Designing a Minibinder for a Halobacterial UspA-like Protein

The target, a UspA-like universal stress protein from Halobacteria: MASTMGETDESVTIDEPDLAGEAPTEAGFGRVLVAVDGETPAAVGRVAIAEAARHGARVDALSIVRMTASVDGWDMLVERREDSAETALEAVEDVSVGTDVTVSKRLRYGDPAEEIARYAAHNDIDLVVIGEPTRTGLRRYLSPTSVTDRVRRASSVPVLTVPDD

The starting design, an 89-residue minibinder: GRQYFKADRVLRMANVKFEYQLEAHLSVREQEELKDSALQKAAEAAIKERAAELAEPDGKISLDDMKRLMRFAEEKGREVVEEYKRRRR

The two are predicted to dock like this:
């Protein structure tokens, strides 16, 4: 031991980390939102969990049951969409098993882009993770605005898109 | 005929209507303070009890009763917000 490093640690005898300048990213109780449905590739949940783990964040897993109207639009298709949404949410939660990432499952009803943007604004979300649009060919020209594009426009929060390849 | 829906599915939507009221009127910190509180648990229990009262013996709820449950859930959300703010004063 060549140097006289003994005094460099004097500030550390009290391991009260709150006075250490290298505090971990406690703001990493930040919140990552991952939006999923029955069509969403499994990689989307895995990326969201990995990003949350990297930052010490929690994950809100959100699935939107599509409805175009209030309760008057409730029908058997909504119930089937609910089943699909719950399966997608469980898949995200399953990815978190064996990690220290807390996942909260959330179900919402309405238009996906509107509900995702609303949730992010009202819940202090720091990052939104969603899948890439699966639009190809003619659909791109007939419907140029994807849910992803609409979320990016409506959100002041960074949006990470995950390819399904 | 008349439309009927599984009561447990309708209850799930009602709980979301309740949550919307909290989100619309409370900050994230205030919502965290309410999480699992007796106040929020009592409201959620009331909504569940109301759903059970409206359900027919076969576990289904009519469209009209679904609308009643949604209004009830929104009212409970507003009541929780008002009570939370009153206790803070």

The target site combined acidic residues (D72, D75, E79, E82, D83, E86), hydrophobic and aromatic surface (V71, W74, L107, Y109), and a stretch from R108 past E115 to H122, N123 and D124. The binder faced it with its first strand and its first, second and fourth helices. All structures and binding effects described here were calculated, not measured.

Step 1. Two binder mutations came together: E to T at position 23 and V to Y at position 28. E23 had formed a salt bridge with target R108, and V28 had rested against target N123 and D124. The variant underperformed badly in silico, and no reliable bound arrangement emerged. Lost charge pairing or a crowding ring could have been responsible.

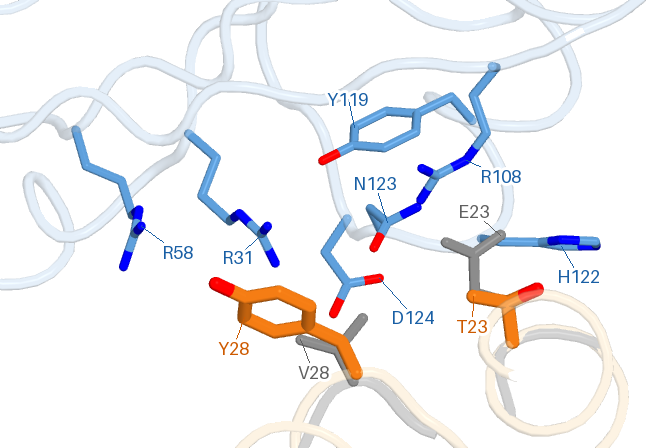
E to T at position 23 and V to Y at position 28, overlaid on the earlier pose near target R108, N123 and D124, with old side chains gray, new ones orange and target residues blue. The close-ups each come from a single predicted structure, whose polar contacts are dashed; the text follows the consensus of the predictions, so the two can differ.

Step 2. F to Y at position 5 was paired with V to D at position 16. F5, in the first strand, had touched target W74 and D75, while V16 had touched target Y109. Predicted affinity decreased sharply, and the binder's placement became uncertain. Burying a carboxylate against an aromatic ring may have been costly, but neither mutation was tested alone.

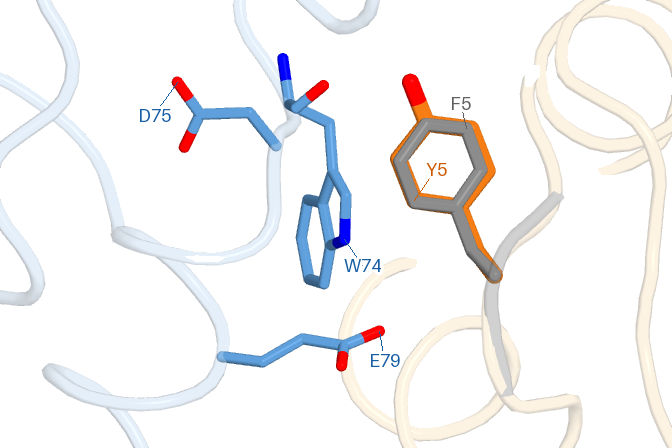
F to Y at position 5, overlaid on the earlier pose beside target W74, D75 and E79.

Step 3. Q to R at position 31, in the second helix, replaced a glutamine that only grazed target H122 and N123. The modelled interface improved greatly, and this became the running best. Arginine hydrogen-bonded to N123 and the backbone of H122, probably helped by its reach and multiple donors. Elsewhere, binder M70 lost contact with target V71.

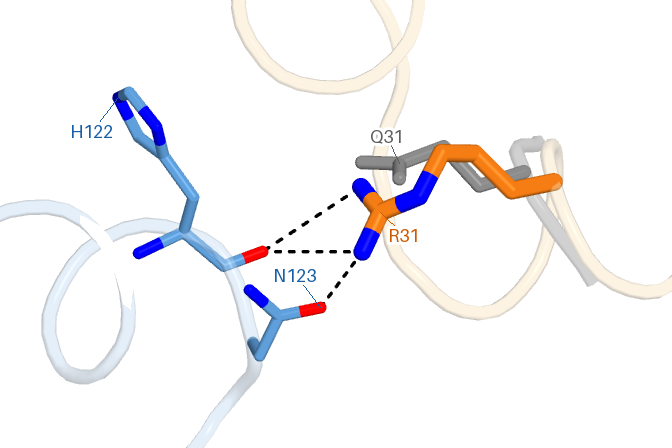
Q to R at position 31, with target H122 and N123.

Step 4. Y to F at position 20 removed a hydroxyl from the first helix. The tyrosine had lain against target R108 and R118 and hydrogen-bonded to target E115. The calculation strongly disfavored the variant and gave no dependable pose. A wholly nonpolar ring may have been ill suited to these charged surroundings.

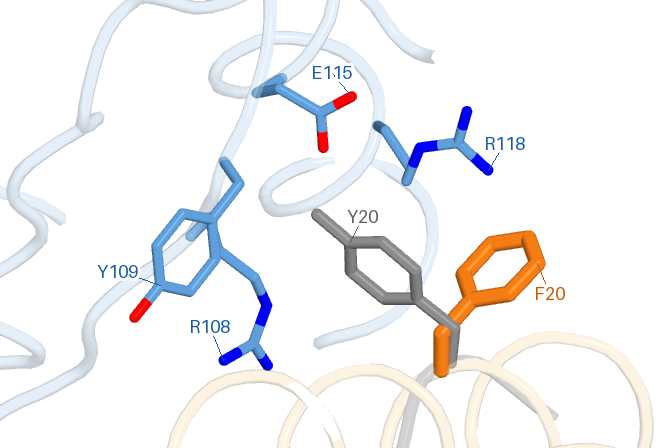
Y to F at position 20, overlaid on the earlier pose near target R108, E115 and R118.

Step 5. Y to E at position 20 replaced the same tyrosine, which touched target R108, E115 and R118. Predicted affinity was essentially unchanged, so the running best stood. Glutamate stayed against R108 but brought its negative charge near E115. The hydrogen bond was therefore dispensable, suggesting that polarity mattered more here than one particular bond.

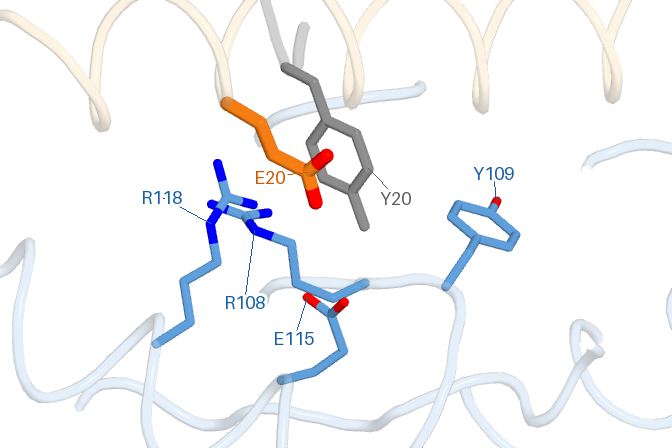
Y to E at position 20, with target R108, E115 and R118.

Step 6. K to F at position 60 altered a second-strand residue with no lasting target contact. The variant performed about equally in silico and was not kept. Phenylalanine also stayed clear of the target, which probably explained the indifference, although binder R2 gained a salt bridge with target E79.

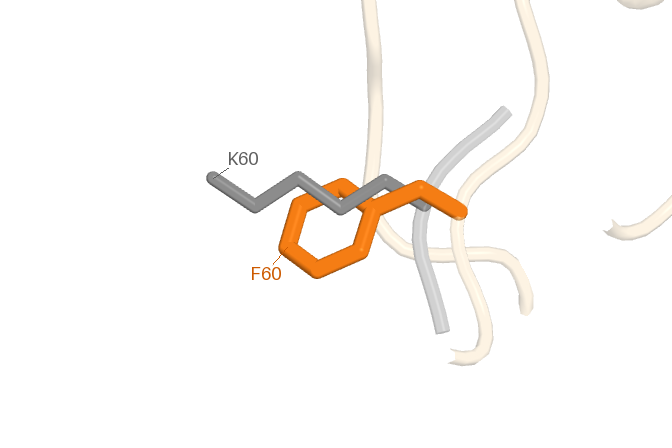
K to F at position 60, with no target residue close enough to draw.

Step 7. R to Y at position 31 replaced the arginine that hydrogen-bonded to target H122 and N123. The modelled interface deteriorated severely, leaving no trustworthy pose. A rigid ring presumably could not reproduce arginine's bonds and fitted less easily than the original, flexible glutamine.

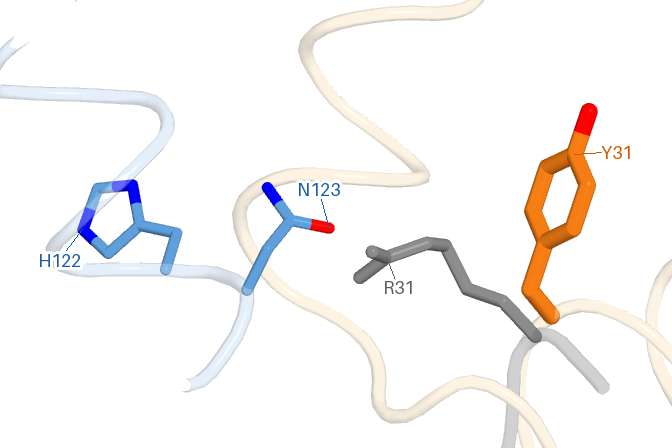
R to Y at position 31, with target H122 and N123.

Step 8. F to V at position 5 accompanied R to W at position 12. F5 had contacted target W74 and D75, while R12 had formed salt bridges with target E82 and E86 and touched L107. This pair was disfavored by the calculation. Valine retained only W74, tryptophan touched all three of arginine's partners without pairing charges, and binder V16 gained contact with target R108. Either reduced packing or the missing salt bridges could have accounted for the decline.

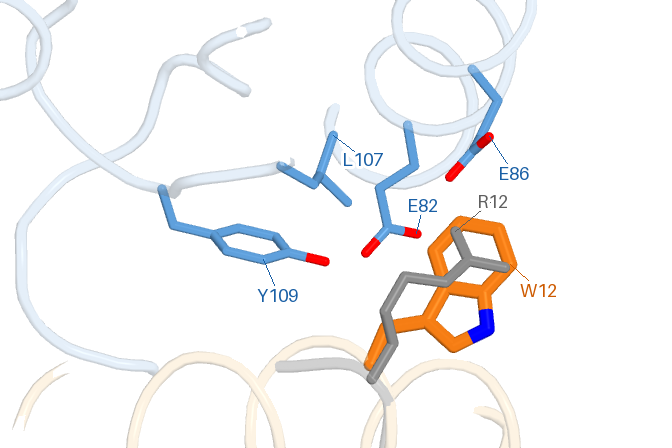
R to W at position 12, with target E82, E86 and L107.

Step 9. R to L at position 12 was combined with E to W at position 19. The old residues had formed salt bridges, R12 with target E82 and E86, and E19 with target R108. A large decrease in predicted affinity followed. The binder shifted, with leucine keeping only target L107 and tryptophan brushing target D18. Binder R9 traded target E79 for E86, and binder V10 met target W74. Removing both charges probably loosened the original alignment.

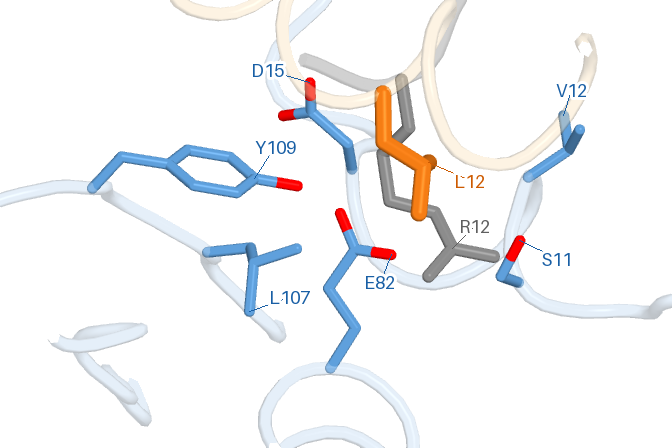
R to L at position 12, with the old binder overlaid on the new pose near target E82, L107 and Y109.

Step 10. K to W at position 67, in the fourth helix, replaced a lysine that touched target V71 and formed a salt bridge with target D72. The variant underperformed in silico. Tryptophan made only glancing contact with target M67, apparently too little to replace the lysine's interactions, even though binder R9 gained a salt bridge with target E79.

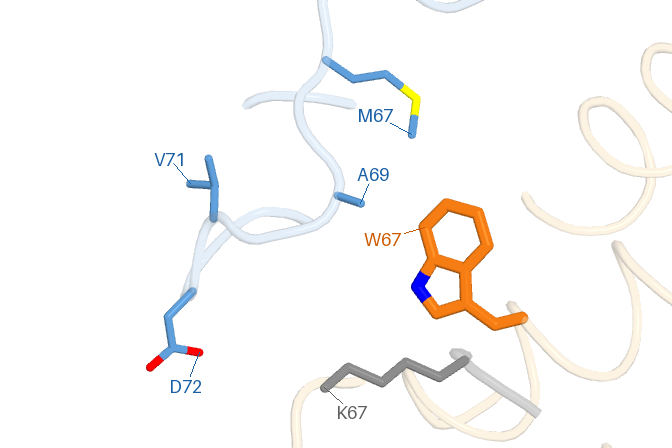
K to W at position 67, with target M67, V71 and D72.

Step 11. R to D at position 12 reversed the charge of the residue that paired with target E82 and E86 and touched L107. Predicted affinity decreased steeply, and no credible pose was found. Repulsion from the two glutamates was the likely cause, consistent with steps 8 and 9, which also removed this positive charge.

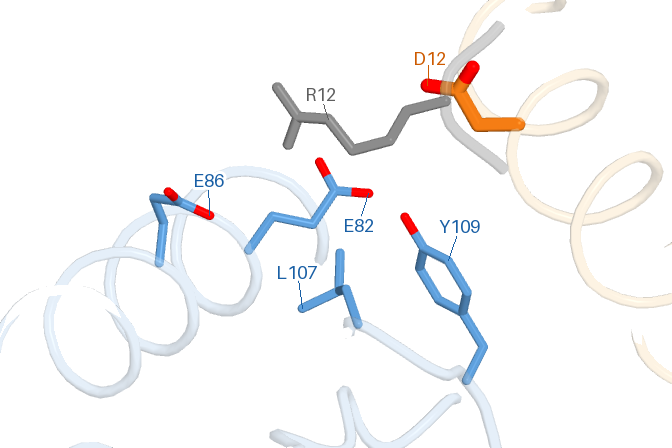
R to D at position 12, with target E82, E86 and L107.

Step 12. M to F at position 13 came with Y to E at position 20. M13 had contacted target M67, V71, W74 and Y109, and Y20 had contacted target R108, E115 and R118. The variant outperformed the running best in silico and replaced it, carrying both mutations forward. Phenylalanine packed against W74 and Y109, while glutamate sat as in step 5. Since glutamate alone had been neutral, the gain probably came from aromatic packing at position 13.

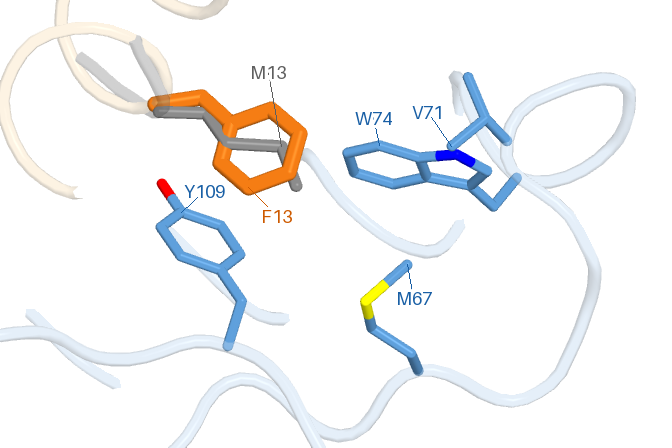
M to F at position 13, with target M67, V71, W74 and Y109.

Step 13. F to L at position 13 was joined by E to I at position 23. F13 had lain against target W74 and Y109, while E23 had paired with target R108 and touched H122. The calculation heavily disfavored the combination. Leucine kept both aromatic partners and isoleucine kept H122, but the salt bridge disappeared. That loss was the likelier cause, though the two effects were not separated.

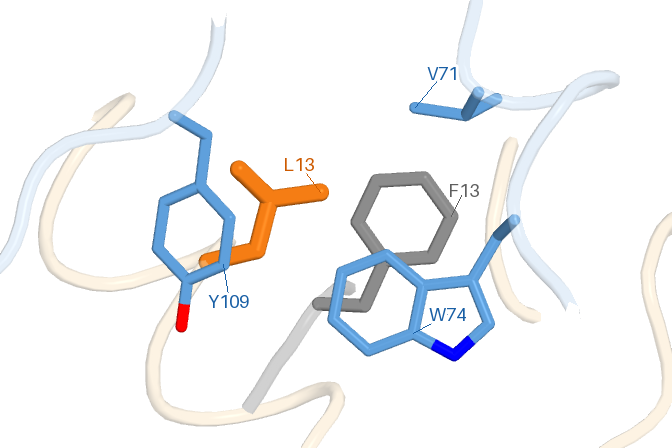
F to L at position 13, with target V71, W74 and Y109.

Step 14. V to T at position 16 and E to Y at position 23 altered the residues meeting target Y109 and target R108 and H122, respectively. The modelled interface deteriorated drastically, and the binder could not be placed with confidence. As in steps 1 and 13, removing E23 coincided with a large loss, although threonine's added polarity may have contributed.

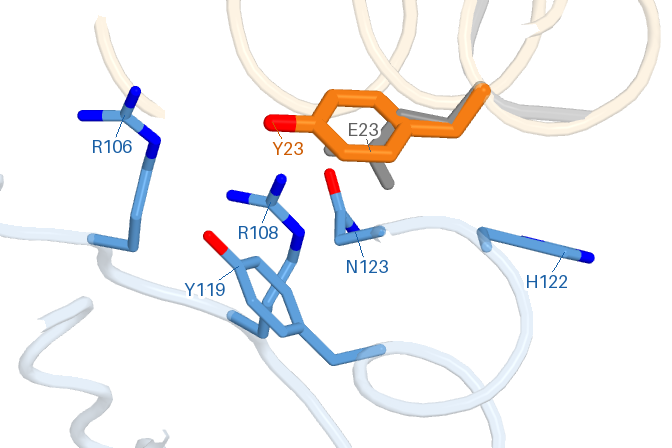
E to Y at position 23, overlaid on the earlier pose near target R108, Y119 and H122.

Step 15. F to K at position 13 was made with V to I at position 16. Both old residues had touched target Y109, and F13 also W74. Predicted affinity held about level, and the running best remained. Lysine contacted target M67 and Y109, while isoleucine kept Y109 and added target L107. The extra packing may have offset the loss of W74.

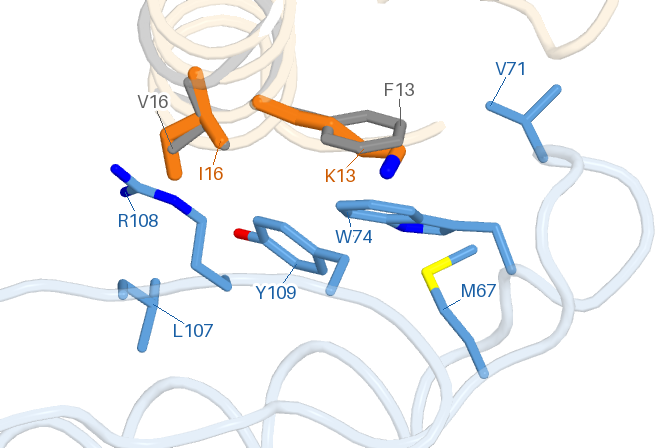
F to K at position 13 and V to I at position 16, with target M67, W74, L107 and Y109.

Step 16. R to K at position 9 accompanied F to Y at position 13. R9 had formed salt bridges with target E82 and D83 and hydrogen-bonded to the E79 backbone, while F13 had contacted target W74 and Y109. The calculation showed no clear preference, and neither mutation was adopted. Lysine kept both salt bridges but lost the hydrogen bond, and tyrosine kept both aromatic partners and added target M67. Conserving charge and ring character probably preserved the interface.

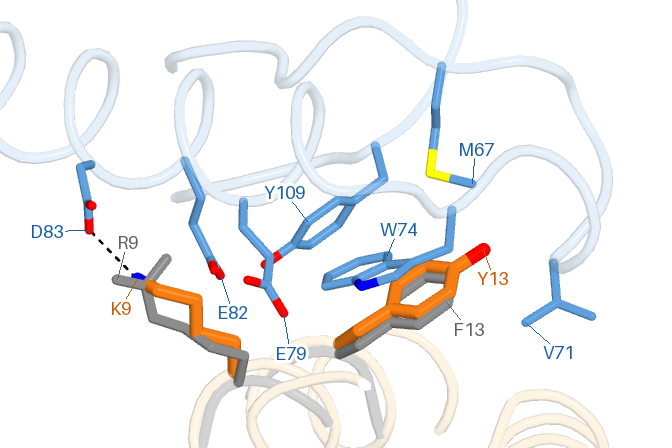
R to K at position 9 and F to Y at position 13, with target W74, E79, E82, D83 and Y109.

The best design overall came from step 12 and far outperformed the start in silico. It carried M to F at position 13, Y to E at position 20 and Q to R at position 31.

Its sequence: GRQYFKADRVLRFANVKFEEQLEAHLSVREREELKDSALQKAAEAAIKERAAELAEPDGKISLDDMKRLMRFAEEKGREVVEEYKRRRR

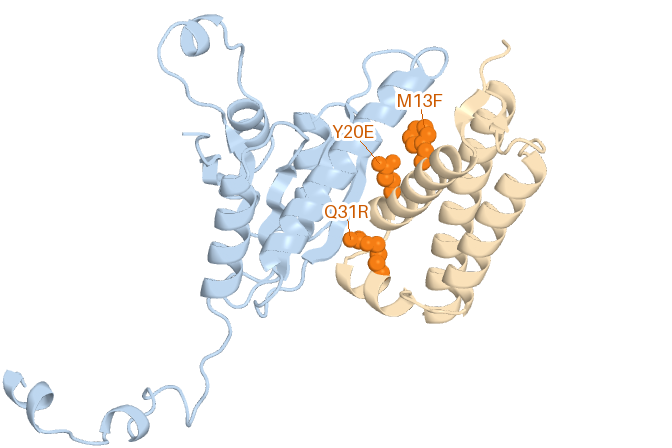
The final complex, with the target pale blue, the binder pale orange and the changed side chains as orange spheres.

The predictions favored complementary charges around a hydrophobic center. On the binder, that meant positive residues at positions 9 and 12 facing target E82, D83 and E86, and lysine at 67 facing target D72. Glutamates at 19 and 23 appeared to suit target R108, although they were only replaced in paired mutations. Arginine at 31, bonding to target H122 and N123, gave the clearest predicted gain.

In the center, the calculation favored phenylalanine at binder position 13 against target W74 and Y109, while tolerating tyrosine or lysine in particular combinations. Valine or isoleucine suited position 16, and position 20 accepted polar tyrosine or glutamate. Binder F5, V28 and M66 supplied further packing. The predictions argued against acid at position 12, phenylalanine at 20, tyrosine at 31 and, more tentatively, polar residues at 16. Every variant that traded an interface salt bridge for a hydrophobic or aromatic side chain was disfavored by the calculation.